Q: The target is an archaeal HTH arsR-type domain-containing protein, with the sequence: MAIIGSAKKELLEAIGREPSHGYELSERVGISKSSVYDHLGDLFESDLVKFKKRGRRKVYELTDKGEKLLEALE

The starting antibody Fv, numbered sequentially along each chain, with H: and L: marking its residues and target residues left unprefixed, is: VH: QVQLLESGAVLARPGTSVKISCKASGFTFTSSSMHWVKQRPGQGLEWIGGNEPDDGEPMYDPKFQGRVTITADTSTSTVFMELSSLRSEDTAVYYCAREYFGGLPYWGQGTLVTVSS VL: DIQMTQSPSSLSASVGDRVTITCKASQDIDDLLSWYQQKPEKAPKSLIYYASRLADGVPSRFSGSGSGTDYTLTISSLQPEDFATYYCLQDYDLPWTFGGGTKVEIK

Backbone model:
Amino acid sequence: MAIIGSAKKELLEAIGREPSHGYELSERVGISKSSVYDHLGDLFESDLVKFKKRGRRKVYELTDKGEKLLEALE
Amino acid sequence: QVQLLESGAVLARPGTSVKISCKASGFTFTSSSMHWVKQRPGQGLEWIGGNEPDDGEPMYDPKFQGRVTITADTSTSTVFMELSSLRSEDTAVYYCAREYFGGLPYWGQGTLVTVSS
Amino acid sequence: DIQMTQSPSSLSASVGDRVTITCKASQDIDDLLSWYQQKPEKAPKSLIYYASRLADGVPSRFSGSGSGTDYTLTISSLQPEDFATYYCLQDYDLPWTFGGGTKVEIK
């Protein structure tokens, strides 16, 4: 089982509770916006999160793989 | 390696339509949105629209709404842009580009569409 | 729609000069800004994404900075291959909008 950092786990949990914009995640997780985008980049490269447009803006969601990883961490 | 190969140059008459294509390879086609960008000779870049990767839903700049149709064929990993009621100002290079994490890192070679009478 | 005002529209510089190019958004775009380089008759090439992140294979003399509405691309020491046109793009809100471009020419 892969080891995941606490900030990345918190981001996955936050996104899993509801699809979110990047700026919302910074507030909800309590880390800098720069750190959010660093972690989202890693999560996207690992196929754990995806993004799409809802209305006019980009929203982050879990992939199926991301959902399964969260379930395994519980 | 990601590759976007666009269809060849088109010479068209005003009032007709053109449909150009962008064949993608080197990634899971449904993992990211594909976009079209217009560049008139000597001018800047202009976003036309794109489509969502999972359901194929198109999105358009309102300036192009009604004349542009963007579609995708997942079985051939190909995105299409059809432009109708062609005018001389539609003479441009049309790029396809793949949205990835952060902007548009992957671009096709461009398709020149020339509209002349 | 978000307007992107890019300046200057052109500039002349010598090899070795420090060059700065700015983009100003009509509203906060949450660092969702990218920079592209385009040479004549070629597709744009990604340089910077998320305001400050260097794209793969891009030389470290390129850097991006800024936040909110004001963003800057810097070339710390201009090289011969850097004479090109540069564009910013906001991908915060649809429709996506490019800046008007900055042509960097040899002095």

A: Every structure and binding outcome here comes from computation, not measurement.

Q: The first trial pairs H:Y100L with H:F101L. H:Y100 rests against F44 and hydrogen-bonds to E45, while H:F101 touches L40, G41 and F44. Would you expect these changes to destabilise the complex?

A: Yes, it is predicted to be less stable than the starting design. The variant cannot be placed reliably on the target. Two leucines may cover this helix less well than two aromatic rings, but their effects cannot be separated.

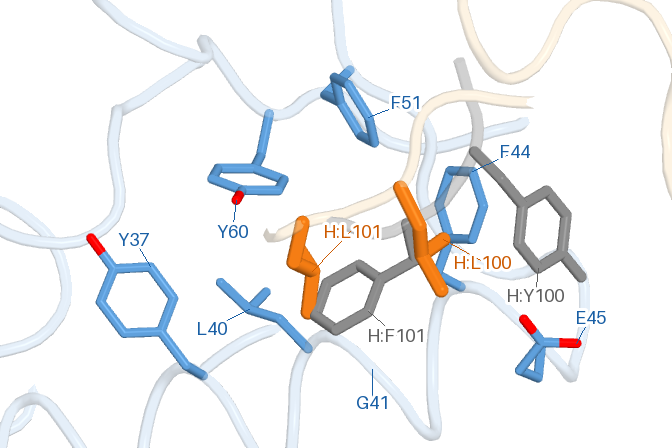
H:Y100L and H:F101L near L40, G41, F44 and E45, with old side chains gray, new ones orange and target residues blue. The close-ups each come from a single predicted structure, whose polar contacts are dashed; the text counts only contacts that most of the models share.

Q: In CDR-L3, L:D91 forms a salt bridge with K58. Does L:D91W leave binding intact?

A: No, predicted binding is greatly impaired, and no dependable binding mode emerges. Tryptophan probably both deprives K58 of a charge partner and crowds the site.

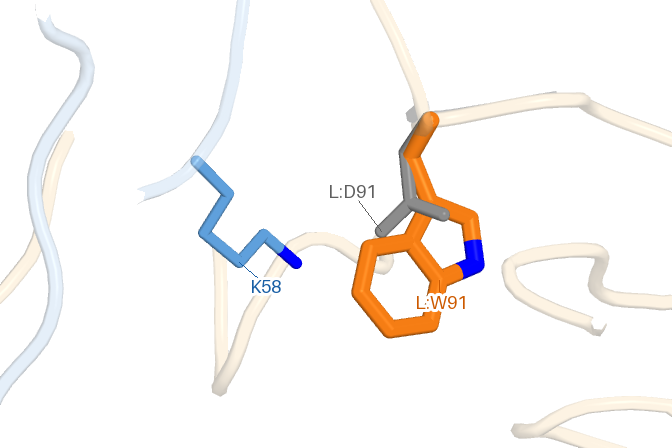
L:D91W beside K58, with the variant laid onto the earlier design's pose.

Q: H:E52 lies against K52 and K53 and hydrogen-bonds to the K53 backbone. Would H:E52Y be a gain or a loss?

A: Neither, by prediction, so the starting design stays. Tyrosine makes the same contacts, but the antibody shifts. Gains in CDR-H1, at F44, D47 and F51, seem to offset losses elsewhere, including the H:E99 salt bridge to K53.

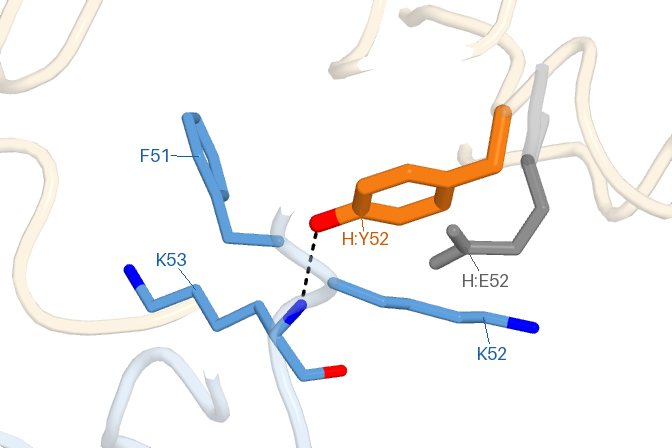
H:E52Y with F51, K52 and K53.

Q: L:L94 touches K53 and R56, and its backbone hydrogen-bonds to R56. Is L:L94E better, worse or the same as the running best?

A: Worse in the prediction, with the binding mode left uncertain. An acid looks suited to these basic neighbours, but leucine's nonpolar contact with their long side chains may matter more.

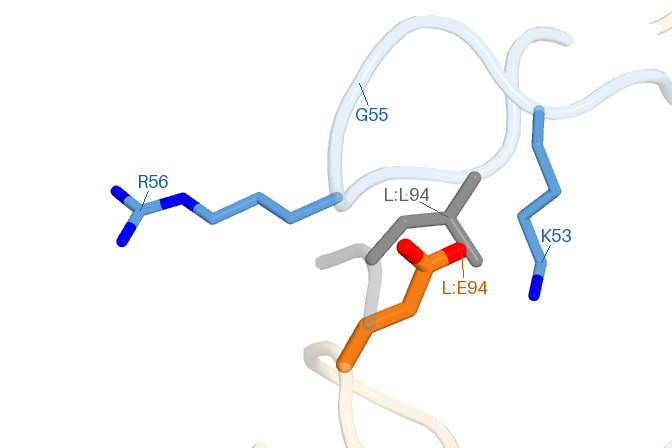
L:L94E with K53, G55 and R56.

Q: H:F101 sits against L40, G41 and F44. With H:F101P, would the antibody lose grip?

A: No, its predicted grip tightens greatly, and this becomes the running best. Proline touches F44, F51 and Y60, and its backbone hydrogen-bonds to K58. H:S32 now meets F44 and F51, and H:S31 pairs backbone to backbone with F51, though two light-chain hydrogen bonds go. The compact, rigid ring probably fits among the aromatics and lets CDR-H1 approach the strand.

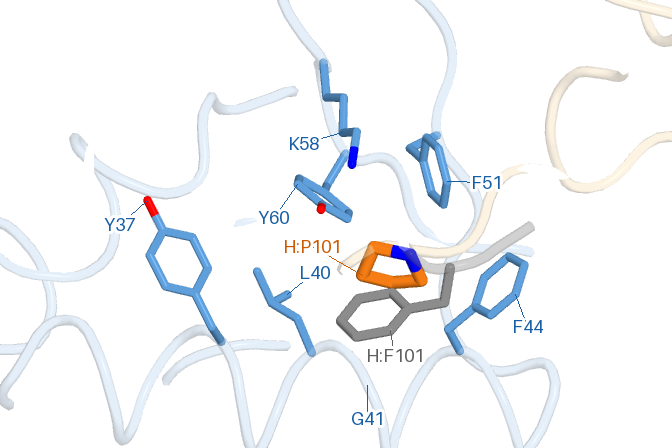
H:F101P among L40, G41, F44, F51, K58 and Y60.

Q: H:T28 only grazes D47. Would you expect H:T28N to destabilise the complex?

A: No, predicted stability stays about the same, and the change is not kept. Asparagine hydrogen-bonds to D47, but such a bond may gain little over bonding to water.

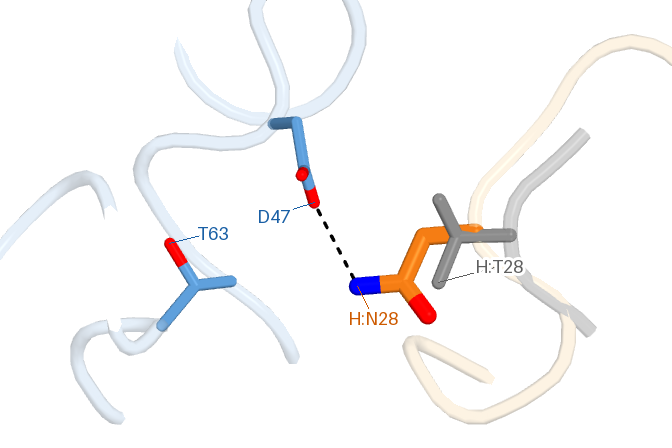
H:T28N near D47 and T63.

Q: L:D93 touches R56 and forms a salt bridge with R57. Does L:D93T leave binding intact?

A: Yes, and predicted binding improves, so it joins the running best. Threonine merely brushes both arginines, while H:E52 gains contact with K53, H:P101 with G41, and L:R53 with the S34 backbone. The salt bridge appears dispensable, and the benefit may come from better seating elsewhere.

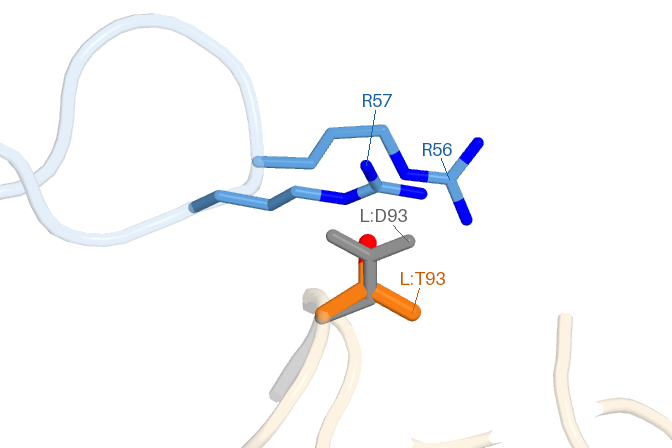
L:D93T beside R56 and R57.

Q: L:Y50 leans on Y37 and hydrogen-bonds to its backbone, while L:T93 skims R56 and R57. Would L:Y50N with L:T93V be a gain or a loss?

A: Neither is predicted, and the running best stands. Asparagine still touches Y37 but lacks the hydrogen bond, and valine lies against both arginines. Hydrogen bonds from H:Y100 to K58 and L:R53 to S34 also go. The changes could be individually neutral or could cancel.

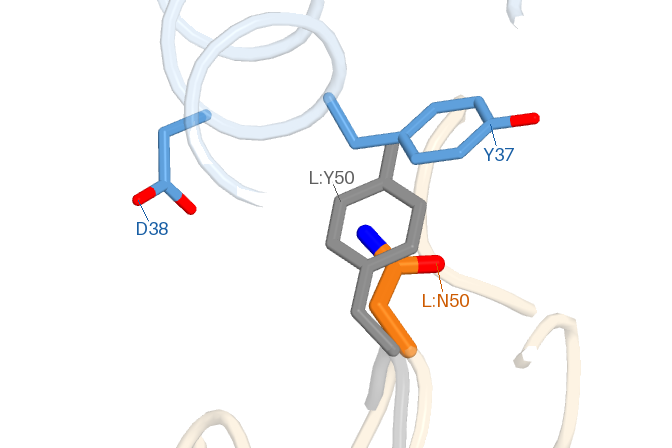
L:Y50N near Y37 and D38.

Q: L:R53 touches D38 and hydrogen-bonds to the S34 backbone. Is L:R53N better, worse or the same?

A: About the same computationally, so it is not carried forward. Asparagine keeps the S34 bond and L:Y49 picks up one to D38, amid other contact exchanges. A positive charge seems unnecessary here.

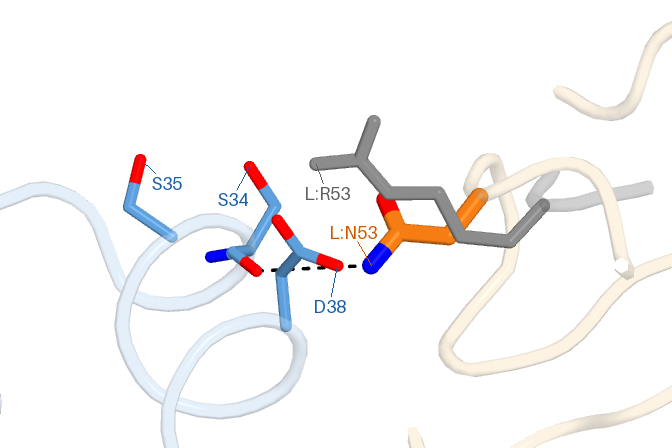
L:R53N with S34, S35 and D38.

Q: H:S32 touches F44 and F51. H:P101 touches both, along with G41, Y60 and, through its backbone, K58. Would H:S32T with H:P101I cost grip?

A: Yes, the predicted grip loosens. Threonine keeps serine's contacts and isoleucine reaches Y37 and L40, but CDR-H1 loses its hydrogen bonds to D47 and the F51 backbone. Extra bulk at either position may push that loop off the strand.

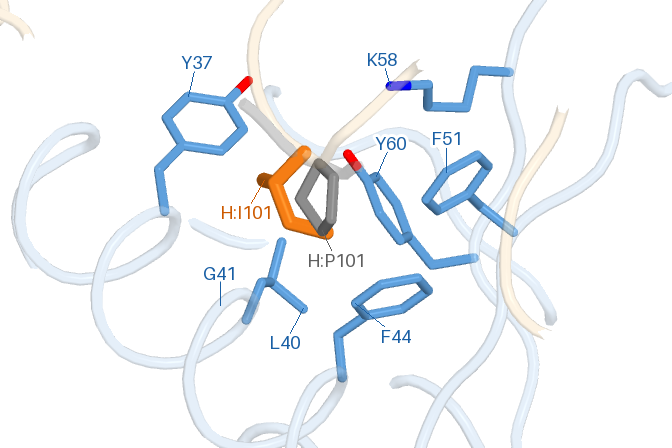
H:P101I among Y37, L40, F44, F51 and Y60.

Q: H:Y100 lies against F44 and E45, and H:P101 against G41, F44, F51 and Y60. Would you expect H:Y100K with H:P101T to destabilise the complex?

A: Yes, the model has it greatly destabilised. Lysine forms a salt bridge with E45 and threonine retains proline's contacts, yet the antibody shifts and CDR-H1 again loses its bonds to D47 and F51. Losing proline's rigidity could explain this shared pattern, though neither trial isolates it.

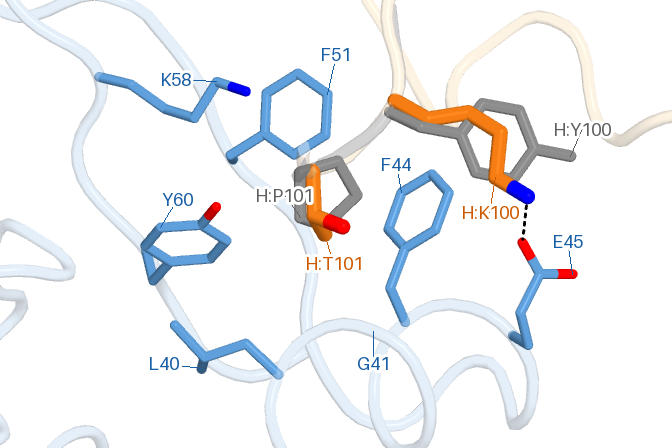
H:Y100K and H:P101T near F44, E45, F51 and Y60.

Q: H:S31 touches K50 and pairs with the F51 backbone, while L:W96 rests on K53. Does H:S31N with L:W96Y leave binding intact?

A: Yes, predicted binding improves, and both enter the running best. Asparagine keeps serine's contacts and adds a hydrogen bond to D47. Tyrosine only brushes K53 and K58, and L:T93 gains a bond to the R56 backbone, while H:E52 and L:R53 each lose a contact. The added bonds or the smaller ring may help, but neither change can take the credit alone.

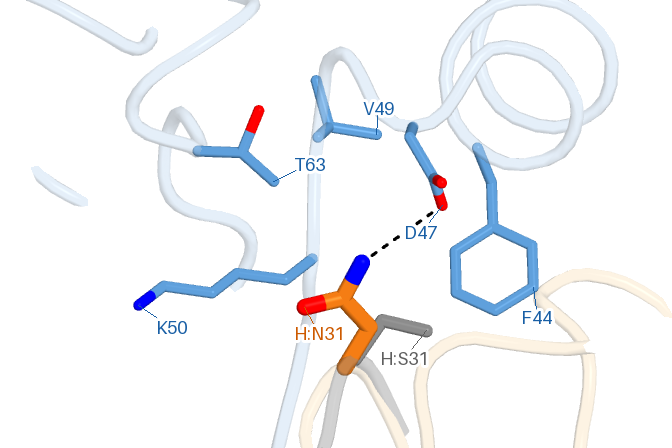
H:S31N near D47, V49 and K50.

Q: L:P95 makes only glancing contact with R56. Would L:P95Q be a gain or a loss?

A: A large predicted loss. Glutamine finds no lasting target contact. Despite some light-chain gains, the H:E52 salt bridge and H:M59 contact with K53 vanish, as does the H:Y100 bond to K58. Proline probably shapes CDR-L3 in a way that supports the neighbouring heavy-chain loops.

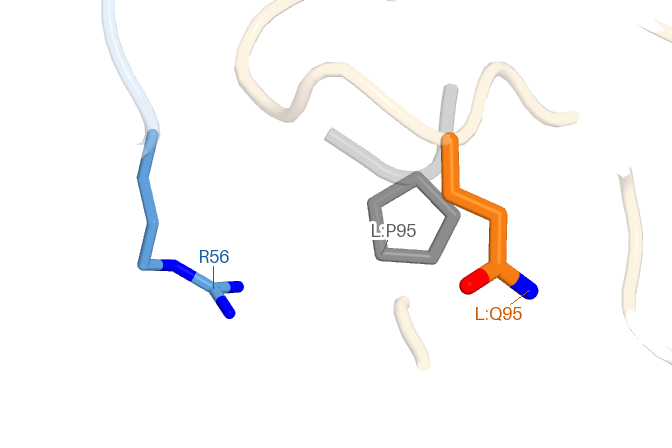
L:P95Q near R56.

Q: H:E52 touches K52 and holds K53 by a salt bridge and a bond to its backbone. L:D30 forms a salt bridge with K33 and hydrogen-bonds to Y37. Is H:E52R with L:D30S better, worse or the same?

A: Worse, as modelled. Arginine reaches F51 and pairs with E61 but sits near the like-charged K50, and serine has no steady partner. H:D54 and H:D55 lose their salt bridges to K52. Since neutral tyrosine is tolerated at H:52 earlier, positive charge may be the trouble, although losing L:D30 could also contribute.

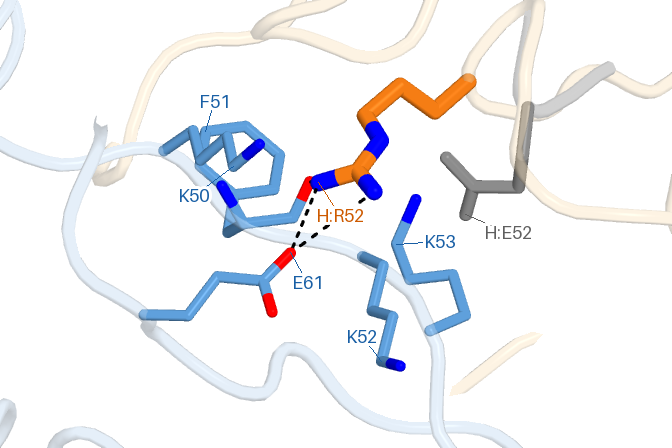
H:E52R with K50, F51, K52, K53 and E61.

Q: H:S32 sits against F44 and F51, and H:E57 has no regular target contact. With H:S32D and H:E57P, would the antibody lose grip?

A: Yes, its predicted grip loosens greatly, and its placement becomes unreliable. Burying a charge against two phenylalanines is probably costly, and proline may distort CDR-H2. Either could be responsible.

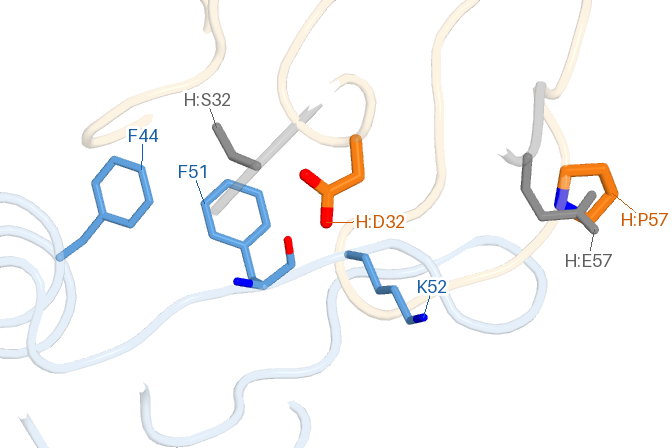
H:S32D and H:E57P with F44, F51 and K52, the variant laid onto the earlier design's pose.

Q: Which design is best overall?

A: The one carrying H:S31N, H:F101P, L:D93T and L:W96Y. It is predicted to bind far better than the start, with a confidently modelled interface. Its sequence is: VH: QVQLLESGAVLARPGTSVKISCKASGFTFTNSSMHWVKQRPGQGLEWIGGNEPDDGEPMYDPKFQGRVTITADTSTSTVFMELSSLRSEDTAVYYCAREYPGGLPYWGQGTLVTVSS VL: DIQMTQSPSSLSASVGDRVTITCKASQDIDDLLSWYQQKPEKAPKSLIYYASRLADGVPSRFSGSGSGTDYTLTISSLQPEDFATYYCLQDYTLPYTFGGGTKVEIK

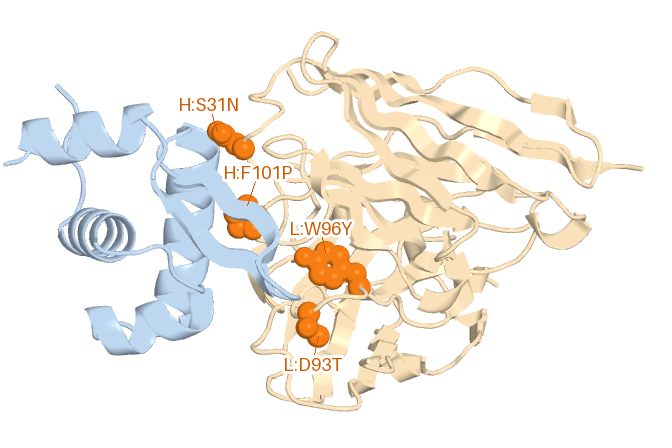
The final complex, with the target pale blue, the antibody pale orange and side chains that differ from the start as orange spheres.

Q: What does this target want from a binder?

A: The predictions favor a compact proline at H:101 against F44, F51 and Y60, flanked by tyrosine at H:100 and a small, uncharged H:32. They favor CDR-H1 pairing with the F51 backbone, with H:N31 reaching D47, tested only alongside L:Y96.

The basic stretch is met by acids: H:D54 and H:D55 at K52, H:E52 and H:E99 at K53, and H:E99 and L:D91 at K58. On the helix, L:D30 meets K33 and Y37. Near R56 and R57, however, the predictions prefer uncharged L:T93 and nonpolar L:L94, with L:P95 retained. H:28 and L:53 both tolerate asparagine.

They argue against a bulky replacement for L:D91, an acid at L:94 and, less certainly, charge at H:32, arginine at H:52 or replacing H:P101. An added salt bridge or hydrogen bond does not by itself ensure a predicted gain.